The target is a saposin B-type domain-containing protein from the fish group Ovalentaria, possibly just one domain of it. The site was a mostly helical surface with adjoining loops, mixing hydrophobic and acidic side chains.

Target sequence: FNPVCTLCMLFIKKLEALLPQNMTEDTIIKVMDEVCHLLPKSYKDQCDDFVEKYGAQIVEFLMSSAAPYTICSLLHLCLFEEKPAEGWSHVSYKQIWSFV

Starting antibody Fv: VH: EVQLQQSGPELVKPGASVKISCKASGYSERYSFINWVKQSHGKNLEWIGLIDMRDGDTRYNQKFKGKATLTVDKSSRTAYMELLSLTSEDSAVYYCARSLSIYTSMSVWGAGTTVTVSS VL: DIQMTQTTSSLSASLGDRVTISCRASQDISLGLHWYQQKPDGTVNLLIFYAIVLKSGVPSRFSGSGSGTDYSLTISNLEQEDIATYFCQQFRSLPFTFGGGTKLEIK

Folding the sequences together gives this model.
Amino acid sequence: FNPVCTLCMLFIKKLEALLPQNMTEDTIIKVMDEVCHLLPKSYKDQCDDFVEKYGAQIVEFLMSSAAPYTICSLLHLCLFEEKPAEGWSHVSYKQIWSFV
Amino acid sequence: EVQLQQSGPELVKPGASVKISCKASGYSERYSFINWVKQSHGKNLEWIGLIDMRDGDTRYNQKFKGKATLTVDKSSRTAYMELLSLTSEDSAVYYCARSLSIYTSMSVWGAGTTVTVSS
Amino acid sequence: DIQMTQTTSSLSASLGDRVTISCRASQDISLGLHWYQQKPDGTVNLLIFYAIVLKSGVPSRFSGSGSGTDYSLTISNLEQEDIATYFCQQFRSLPFTFGGGTKLEIK
Repeated sequence: FNPVCTLCMLFIKKLEALLPQNMTEDTIIKVMDEVCHLLPKSYKDQCDDFVEKYGAQIVEFLMSSAAPYTICSLLHLCLFEEKPAEGWSHVSYKQIWSFV
Repeated sequence: EVQLQQSGPELVKPGASVKISCKASGYSERYSFINWVKQSHGKNLEWIGLIDMRDGDTRYNQKFKGKATLTVDKSSRTAYMELLSLTSEDSAVYYCARSLSIYTSMSVWGAGTTVTVSS
Repeated sequence: DIQMTQTTSSLSASLGDRVTISCRASQDISLGLHWYQQKPDGTVNLLIFYAIVLKSGVPSRFSGSGSGTDYSLTISNLEQEDIATYFCQQFRSLPFTFGGGTKLEIK
């Protein structure tokens, strides 16, 4: 159990739920600035620090073909390693979240 | 949408200096670093450095310290690179390129500025 | 400084072919690599970042692979618009460094 991993997964889940399907860089940044206000109040300070440190990389990954559920693993914040093998890129966000 | 507009071609004499510009539009001020890249002879790419558009903080490739100076004018959203004491080895195409942070990719590139140093 | 080597400087292939462009780092860069495409007119596009992550809007026939010091860009089903020079760039440490480029031509 890693508190930063938990925060990242919660953040990405909330962010994905708020973003439109055809998102732009500007839209991602605007929505991302609001996510911390939507998390439980106990996470507020941690969330602000998280966005300061990882926000740019999250925007970059969301402007890619990578599935949102892989972002926290790509940031090395969660231990869910996806080996480069066919089929692994299709693991759904719900499957990863259920392990947390 | 982020767009970068670079200043036009420069023809300069050895020993002179030149200042080229990169005007940025359509970006969030929070996430805007301008990288500068030199391309020699239409092939070799060299990273010169980058500048944070918010506060003007810079990082340089040590090879280009003393040759290049990076600045920003926040009010016009324009990054500048000044090249000093020009020689024929400075003849190249110079690109500006935007990244979201220091270690993220250069996702948007300008069209390049050709600098020609002729005797 | 980390040196990036693309041993193949130019490559000719036919439309529809599968081509692989290699890039090697002088030390382990742990997926700290981007791939760029430079069109003949000088336009530079980011294709792949973090060695394997495809930028939105880039055709799925482009893919990246590798680990450690050895990385590859693969283009399947080659199209006319893929005529370009391809550069790798490491971002593991400053100064960022580029490979020498691989020029792709369609015969």

All structures and binding effects here were computed, and none was tested experimentally. Numbering runs sequentially along each chain. Antibody residues are marked HC (heavy chain) or LC (light chain), and unmarked residues are the target's. The parent sequence means the best design up to that point.

## Mutant 1: HC 31

The mutant with isoleucine in place of HC Tyr31 behaved as a severely compromised binder in the prediction. The CDR-H1 tyrosine had rested against Ile29, Met32, Gly55 and Ala56, whereas the mutant could not be placed reliably. A branched side chain probably could not cover that patch as a flat ring did.

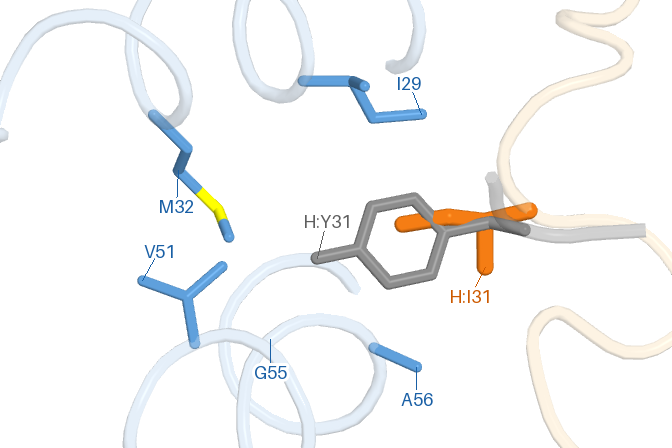
Isoleucine in place of HC Tyr31 near Ile29, Met32 and Ala56, with the old side chain gray, the new one orange and target residues blue. In every panel, a dashed line is a polar contact in that particular model; only those that persist from model to model count as bonds in the text.

## Mutant 2: HC 31, HC 101, LC 53

With aspartate in place of HC Tyr31, tryptophan in place of HC Ser101 and lysine in place of LC Val53, predicted binding fell sharply. No dependable complex emerged. The swaps put charges at two hydrophobic contacts, including the valine's with Phe61, and added bulk where serine had only grazed Ala56. Any could have been responsible.

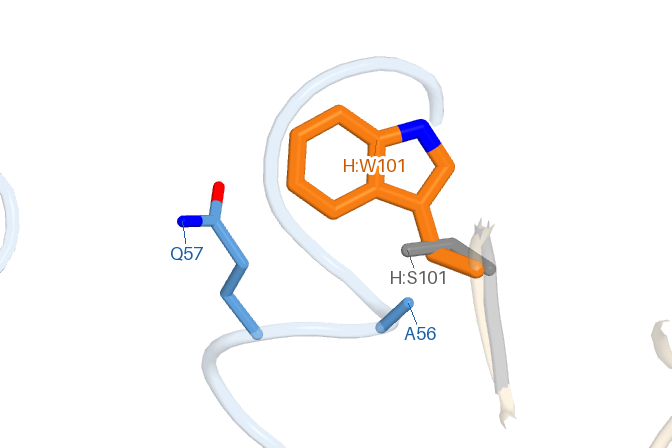
Tryptophan in place of HC Ser101 near Ala56 and Gln57, overlaid on the parent's pose.

## Mutant 3: HC 100, HC 105, LC 54

A mutant with phenylalanine in place of HC Leu100, isoleucine in place of HC Ser105 and lysine in place of LC Leu54 was predicted to bind far less avidly than the parent sequence. Its position on the target was uncertain. HC Leu100 had nestled against Ala56, Val59 and Glu60, while HC Ser105 and LC Leu54 had hydrogen-bonded to Glu60 and Ser65, respectively. Crowding or the missing serine hydroxyl might explain the loss.

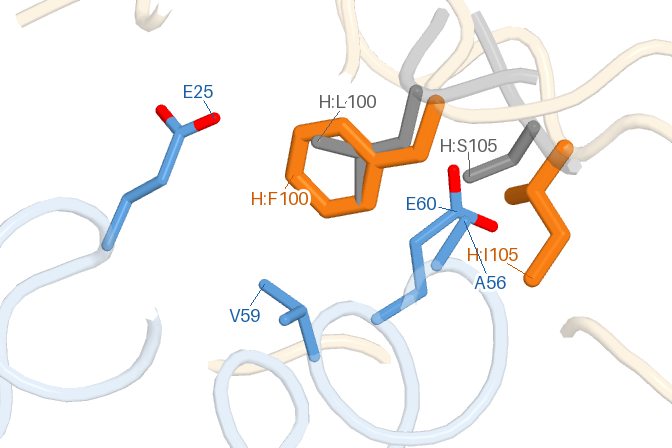
Phenylalanine in place of HC Leu100 and isoleucine in place of HC Ser105, near Val59 and Glu60.

## Mutant 4: HC 104

Tyrosine in place of HC Thr104 made the modelled antibody bind much worse. This CDR-H3 threonine had fitted against Ala56, Gln57 and Glu60. The mutant found no convincing pose, suggesting too little room for a ring.

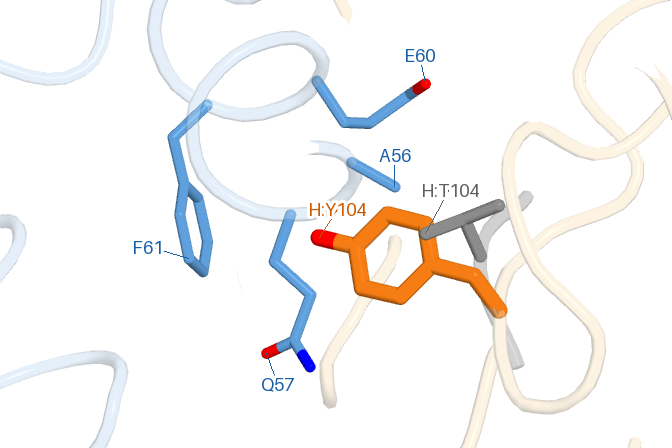
Tyrosine in place of HC Thr104, beside Ala56, Gln57 and Glu60.

## Mutant 5: HC 103

Given asparagine in place of HC Tyr103, the antibody was expected to bind more strongly. The tyrosine had made no consistent contact, and asparagine only brushed Gln57, which hardly explains the gain. This became the parent sequence.

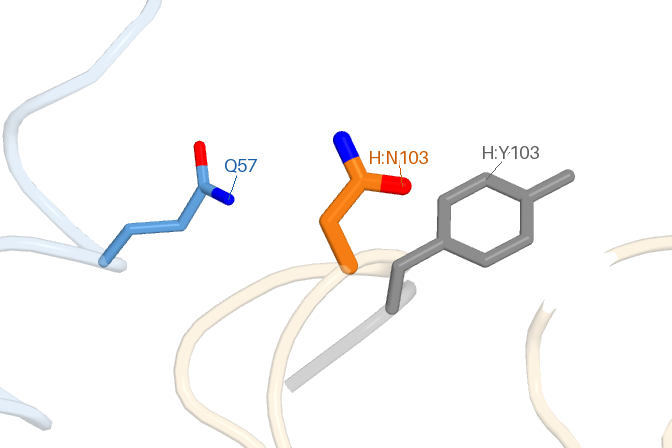
Asparagine in place of HC Tyr103, near Gln57.

## Mutant 6: HC 27, HC 31, LC 91

After swaps to leucine in place of HC Tyr27, phenylalanine in place of HC Tyr31 and tyrosine in place of LC Phe91, predicted affinity was higher. Only the phenylalanine steadily touched the target, keeping the tyrosine's contacts and adding Val59, plausibly because a ring without a hydroxyl suited this greasy patch. LC Tyr50 also traded a hydrogen bond with Gln57 for bonds to His76 and the Leu74 backbone. No swap could be credited alone, and all three were carried forward.

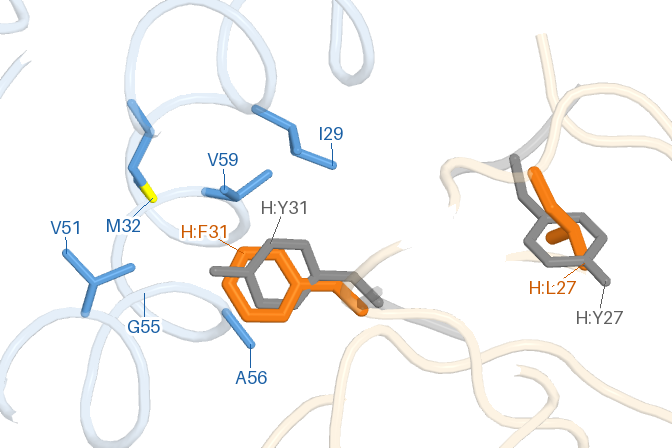
Leucine in place of HC Tyr27 and phenylalanine in place of HC Tyr31, with Ile29, Met32 and Val59.

## Mutant 7: HC 104

The mutant with alanine in place of HC Thr104 was modelled as a much poorer binder. Alanine lost Ala56 and Gln57 and scarcely reached Glu60, and HC Phe31 slipped off Val59. Since tyrosine had also fared badly, the site appeared to need a close fit in size.

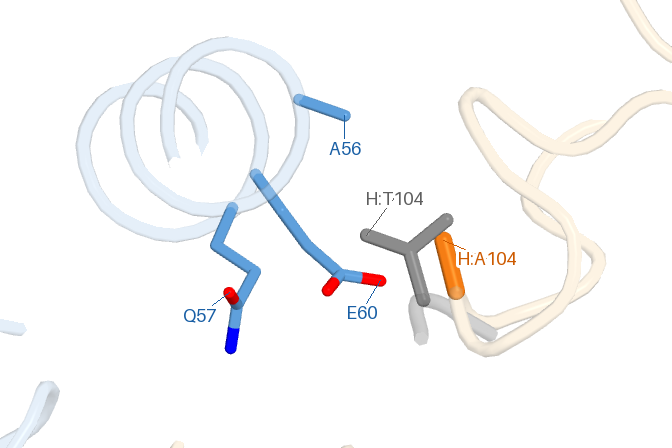
Alanine in place of HC Thr104, beside Ala56, Gln57 and Glu60.

## Mutant 8: HC 31, HC 54, LC 50

With leucine in place of HC Phe31, asparagine in place of HC Arg54 and phenylalanine in place of LC Tyr50, computed binding dropped steeply. Leucine kept only Ile29 and Ala56. The new LC ring still lay against Phe61 and Leu74 but, lacking a hydroxyl, lost both hydrogen bonds. Either loss could have mattered, while neither residue at HC 54 made a steady contact.

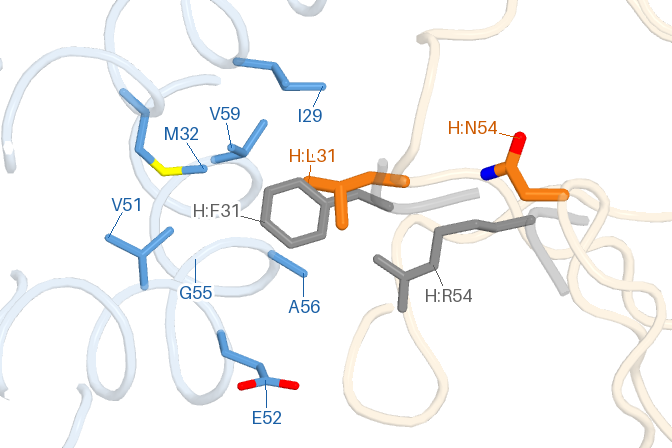
Leucine in place of HC Phe31 and asparagine in place of HC Arg54, with Ile29, Met32 and Glu52.

## Mutant 9: HC 28, HC 105, LC 53

A mutant with threonine in place of HC Ser28, arginine in place of HC Ser105 and alanine in place of LC Val53 was expected to bind far less avidly than the parent sequence. It gave no trustworthy pose. The original residues had met Ile29, Glu60 and Phe61, respectively. Arginine complements glutamate in charge but may have been too long here, though the other swaps clouded that reading.

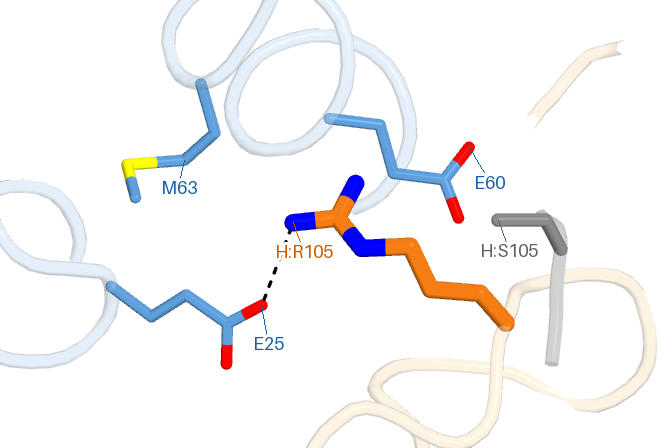
Arginine in place of HC Ser105, near Glu25, Glu60 and Met63.

## Mutant 10: HC 105, LC 53, LC 56

Proline in place of HC Ser105, arginine in place of LC Val53 and isoleucine in place of LC Ser56 worsened predicted binding. Proline, with neither a hydroxyl nor a backbone NH, lost the hydrogen bonds to Glu60. Isoleucine kept the main-chain pairing with Met63 but lost serine's side-chain bonds. A new hydrogen bond from the arginine to Ser64 apparently did not compensate.

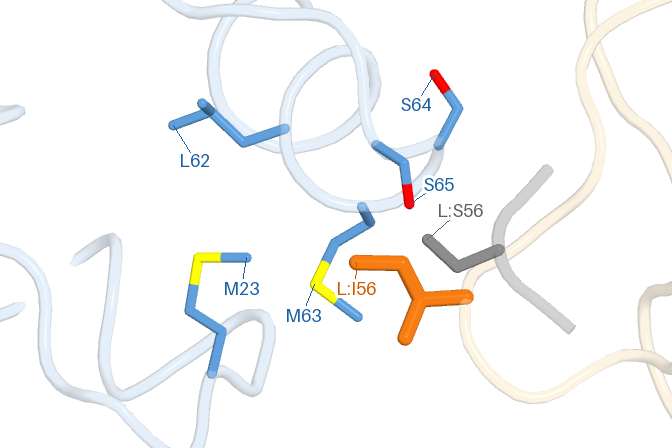
Isoleucine in place of LC Ser56, beside Met63, Ser64 and Ser65.

## Mutant 11: HC 100

Given valine in place of HC Leu100, the antibody was predicted to bind much less strongly. Valine still touched Glu25 and Ala56 but no longer Val59 or Glu60, and neighboring contacts with Gln57 disappeared. Leucine's extra reach seemed important.

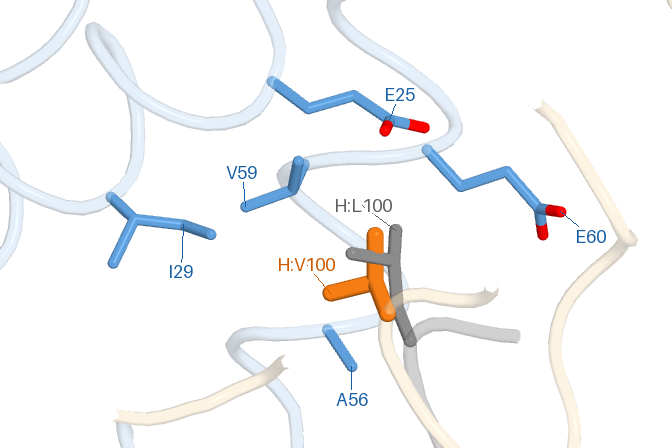
Valine in place of HC Leu100, near Glu25, Ala56, Val59 and Glu60.

## Mutant 12: HC 31

After the swap to asparagine in place of HC Phe31, computed affinity was lower. The small polar side chain only skimmed Ile29 and Ala56, giving up Met32, Gly55 and Val59. Hydrophobic isoleucine had also fared poorly, so the ring's breadth probably mattered.

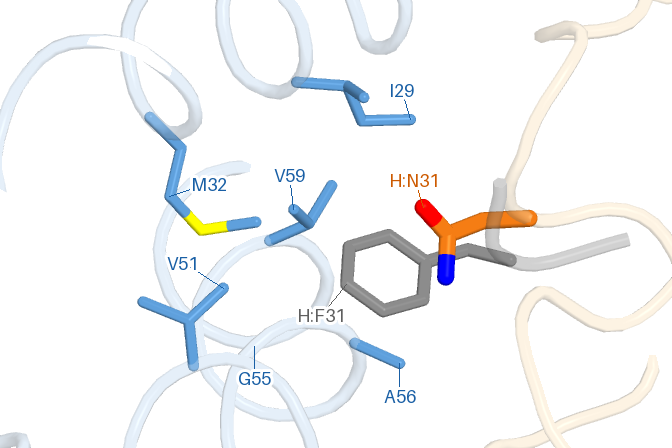
Asparagine in place of HC Phe31, near Ile29, Met32, Ala56 and Val59.

## Mutant 13: HC 28, HC 105, LC 54

The mutant with isoleucine in place of HC Ser28, threonine in place of HC Ser105 and isoleucine in place of LC Leu54 was modelled as a weaker binder. Hydrogen bonds to Glu60 and Ser65 survived. However, HC Ile28 met Asp26 and Lys30 instead of Ile29, and HC Phe31 lost Ala56 and Val59. A shifted CDR-H1 may have outweighed the new salt bridges to Asp26 and Glu52.

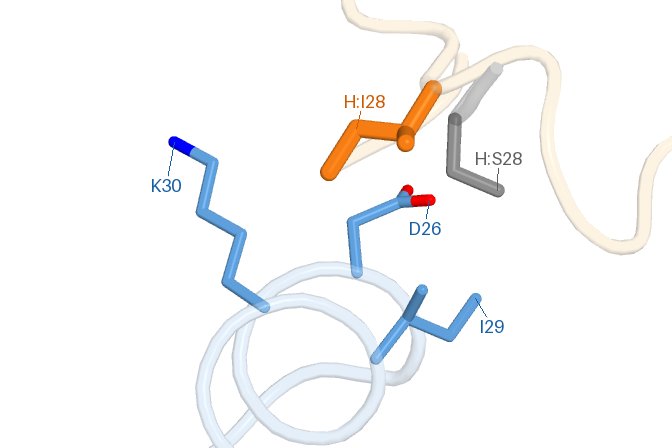
Isoleucine in place of HC Ser28, near Asp26, Ile29 and Lys30.

## Mutant 14: LC 49, LC 54, LC 56

With tyrosine in place of LC Phe49, glutamine in place of LC Leu54 and asparagine in place of LC Ser56, predicted binding went down. The framework tyrosine kept its packing and added hydrogen bonds to Ser64 and the Glu60 backbone, while main-chain pairing with Met63 and Ser65 persisted. The contacts did not explain the decline.

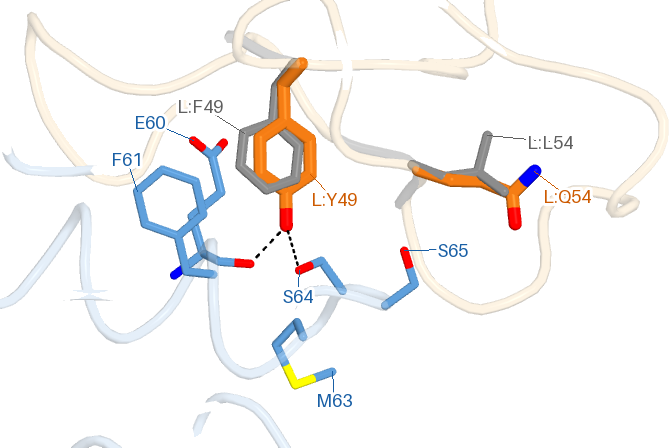
Tyrosine in place of LC Phe49 and glutamine in place of LC Leu54, near Glu60, Phe61, Ser64 and Ser65.

## Mutant 15: HC 104

The mutant with lysine in place of HC Thr104 was predicted to bind far less avidly than the parent sequence. Despite the opposite charge on nearby Glu60, it could not be positioned with confidence. Lysine presumably overfilled the space that threonine had occupied against Ala56 and Gln57.

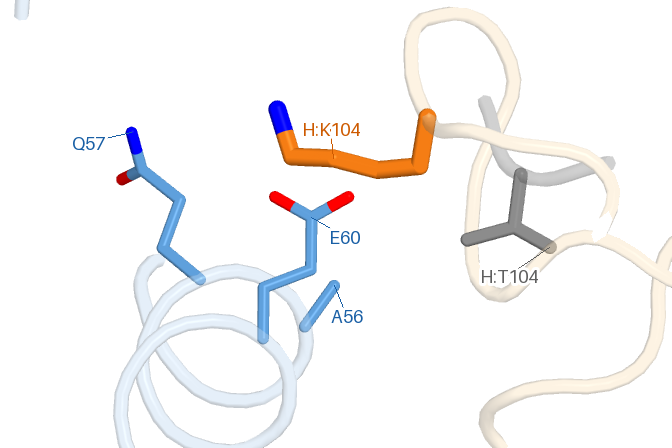
Lysine in place of HC Thr104, beside Ala56, Gln57 and Glu60.

## Mutant 16: HC 55, LC 53, LC 56

Asparagine in place of HC Asp55, phenylalanine in place of LC Val53 and glutamine in place of LC Ser56 improved predicted binding. Where valine had touched only Phe61, the ring also reached Ala66 and Leu74. Glutamine lost serine's side-chain bonds but kept the backbone pairing with Met63. HC Asn55 made no steady contact, yet removing a negative charge may have helped HC Arg30 and HC Arg54 form their new salt bridges to Glu52. The swaps could not be separated, and all were kept.

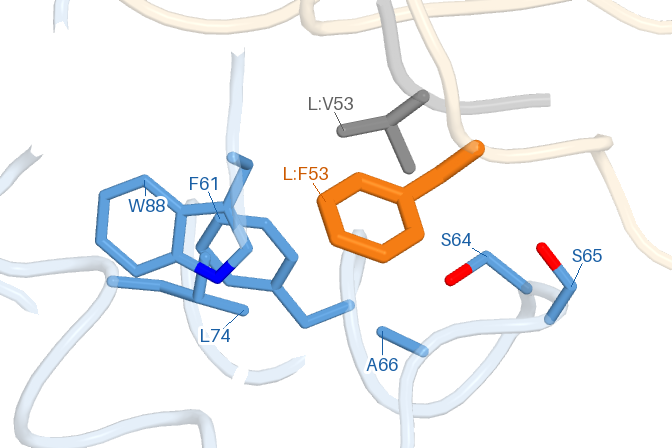
Phenylalanine in place of LC Val53, near Phe61, Ala66 and Leu74.

## What the predictions favored

Mutant 16, which included the swaps from mutants 5 and 6, was the best overall. It had a confidently modelled interface and far better predicted binding than the start.

Final sequence: VH: EVQLQQSGPELVKPGASVKISCKASGLSERFSFINWVKQSHGKNLEWIGLIDMRNGDTRYNQKFKGKATLTVDKSSRTAYMELLSLTSEDSAVYYCARSLSINTSMSVWGAGTTVTVSS VL: DIQMTQTTSSLSASLGDRVTISCRASQDISLGLHWYQQKPDGTVNLLIFYAIFLKQGVPSRFSGSGSGTDYSLTISNLEQEDIATYFCQQYRSLPFTFGGGTKLEIK

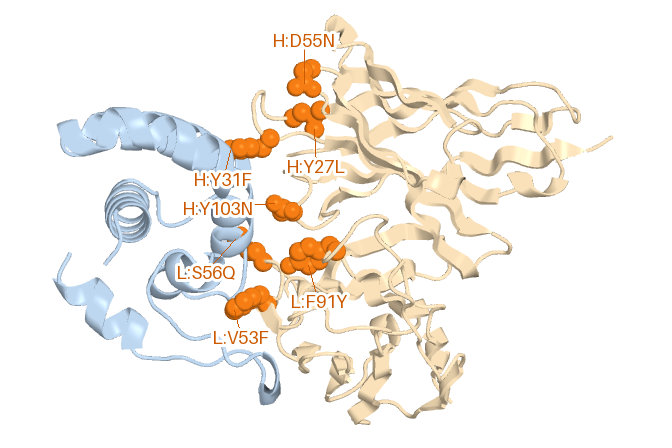
The final complex, with the target pale blue, the antibody pale orange and side chains changed from the start as orange spheres.

The predictions favored an aromatic ring at HC 31 over Ile29 and Met32, leucine at HC 100 reaching Val59, and compact threonine at HC 104 against Ala56, Gln57 and Glu60. Asparagine was preferred to tyrosine at HC 103.

On less direct evidence, they favored serine at HC 105 bonding to Glu60, and phenylalanines at LC 49 and LC 53 against Phe61. In the final model, HC Arg30, HC Arg54 and HC Arg98 paired with the acidic Asp33, Glu52 and Glu25, while the backbone at LC 54 and LC 56 held Ser65 and Met63.

The clearest swaps to avoid were those removing the HC 31 ring, shortening HC 100 or resizing HC 104. Extra hydrogen bonds or salt bridges did not by themselves ensure better predicted binding.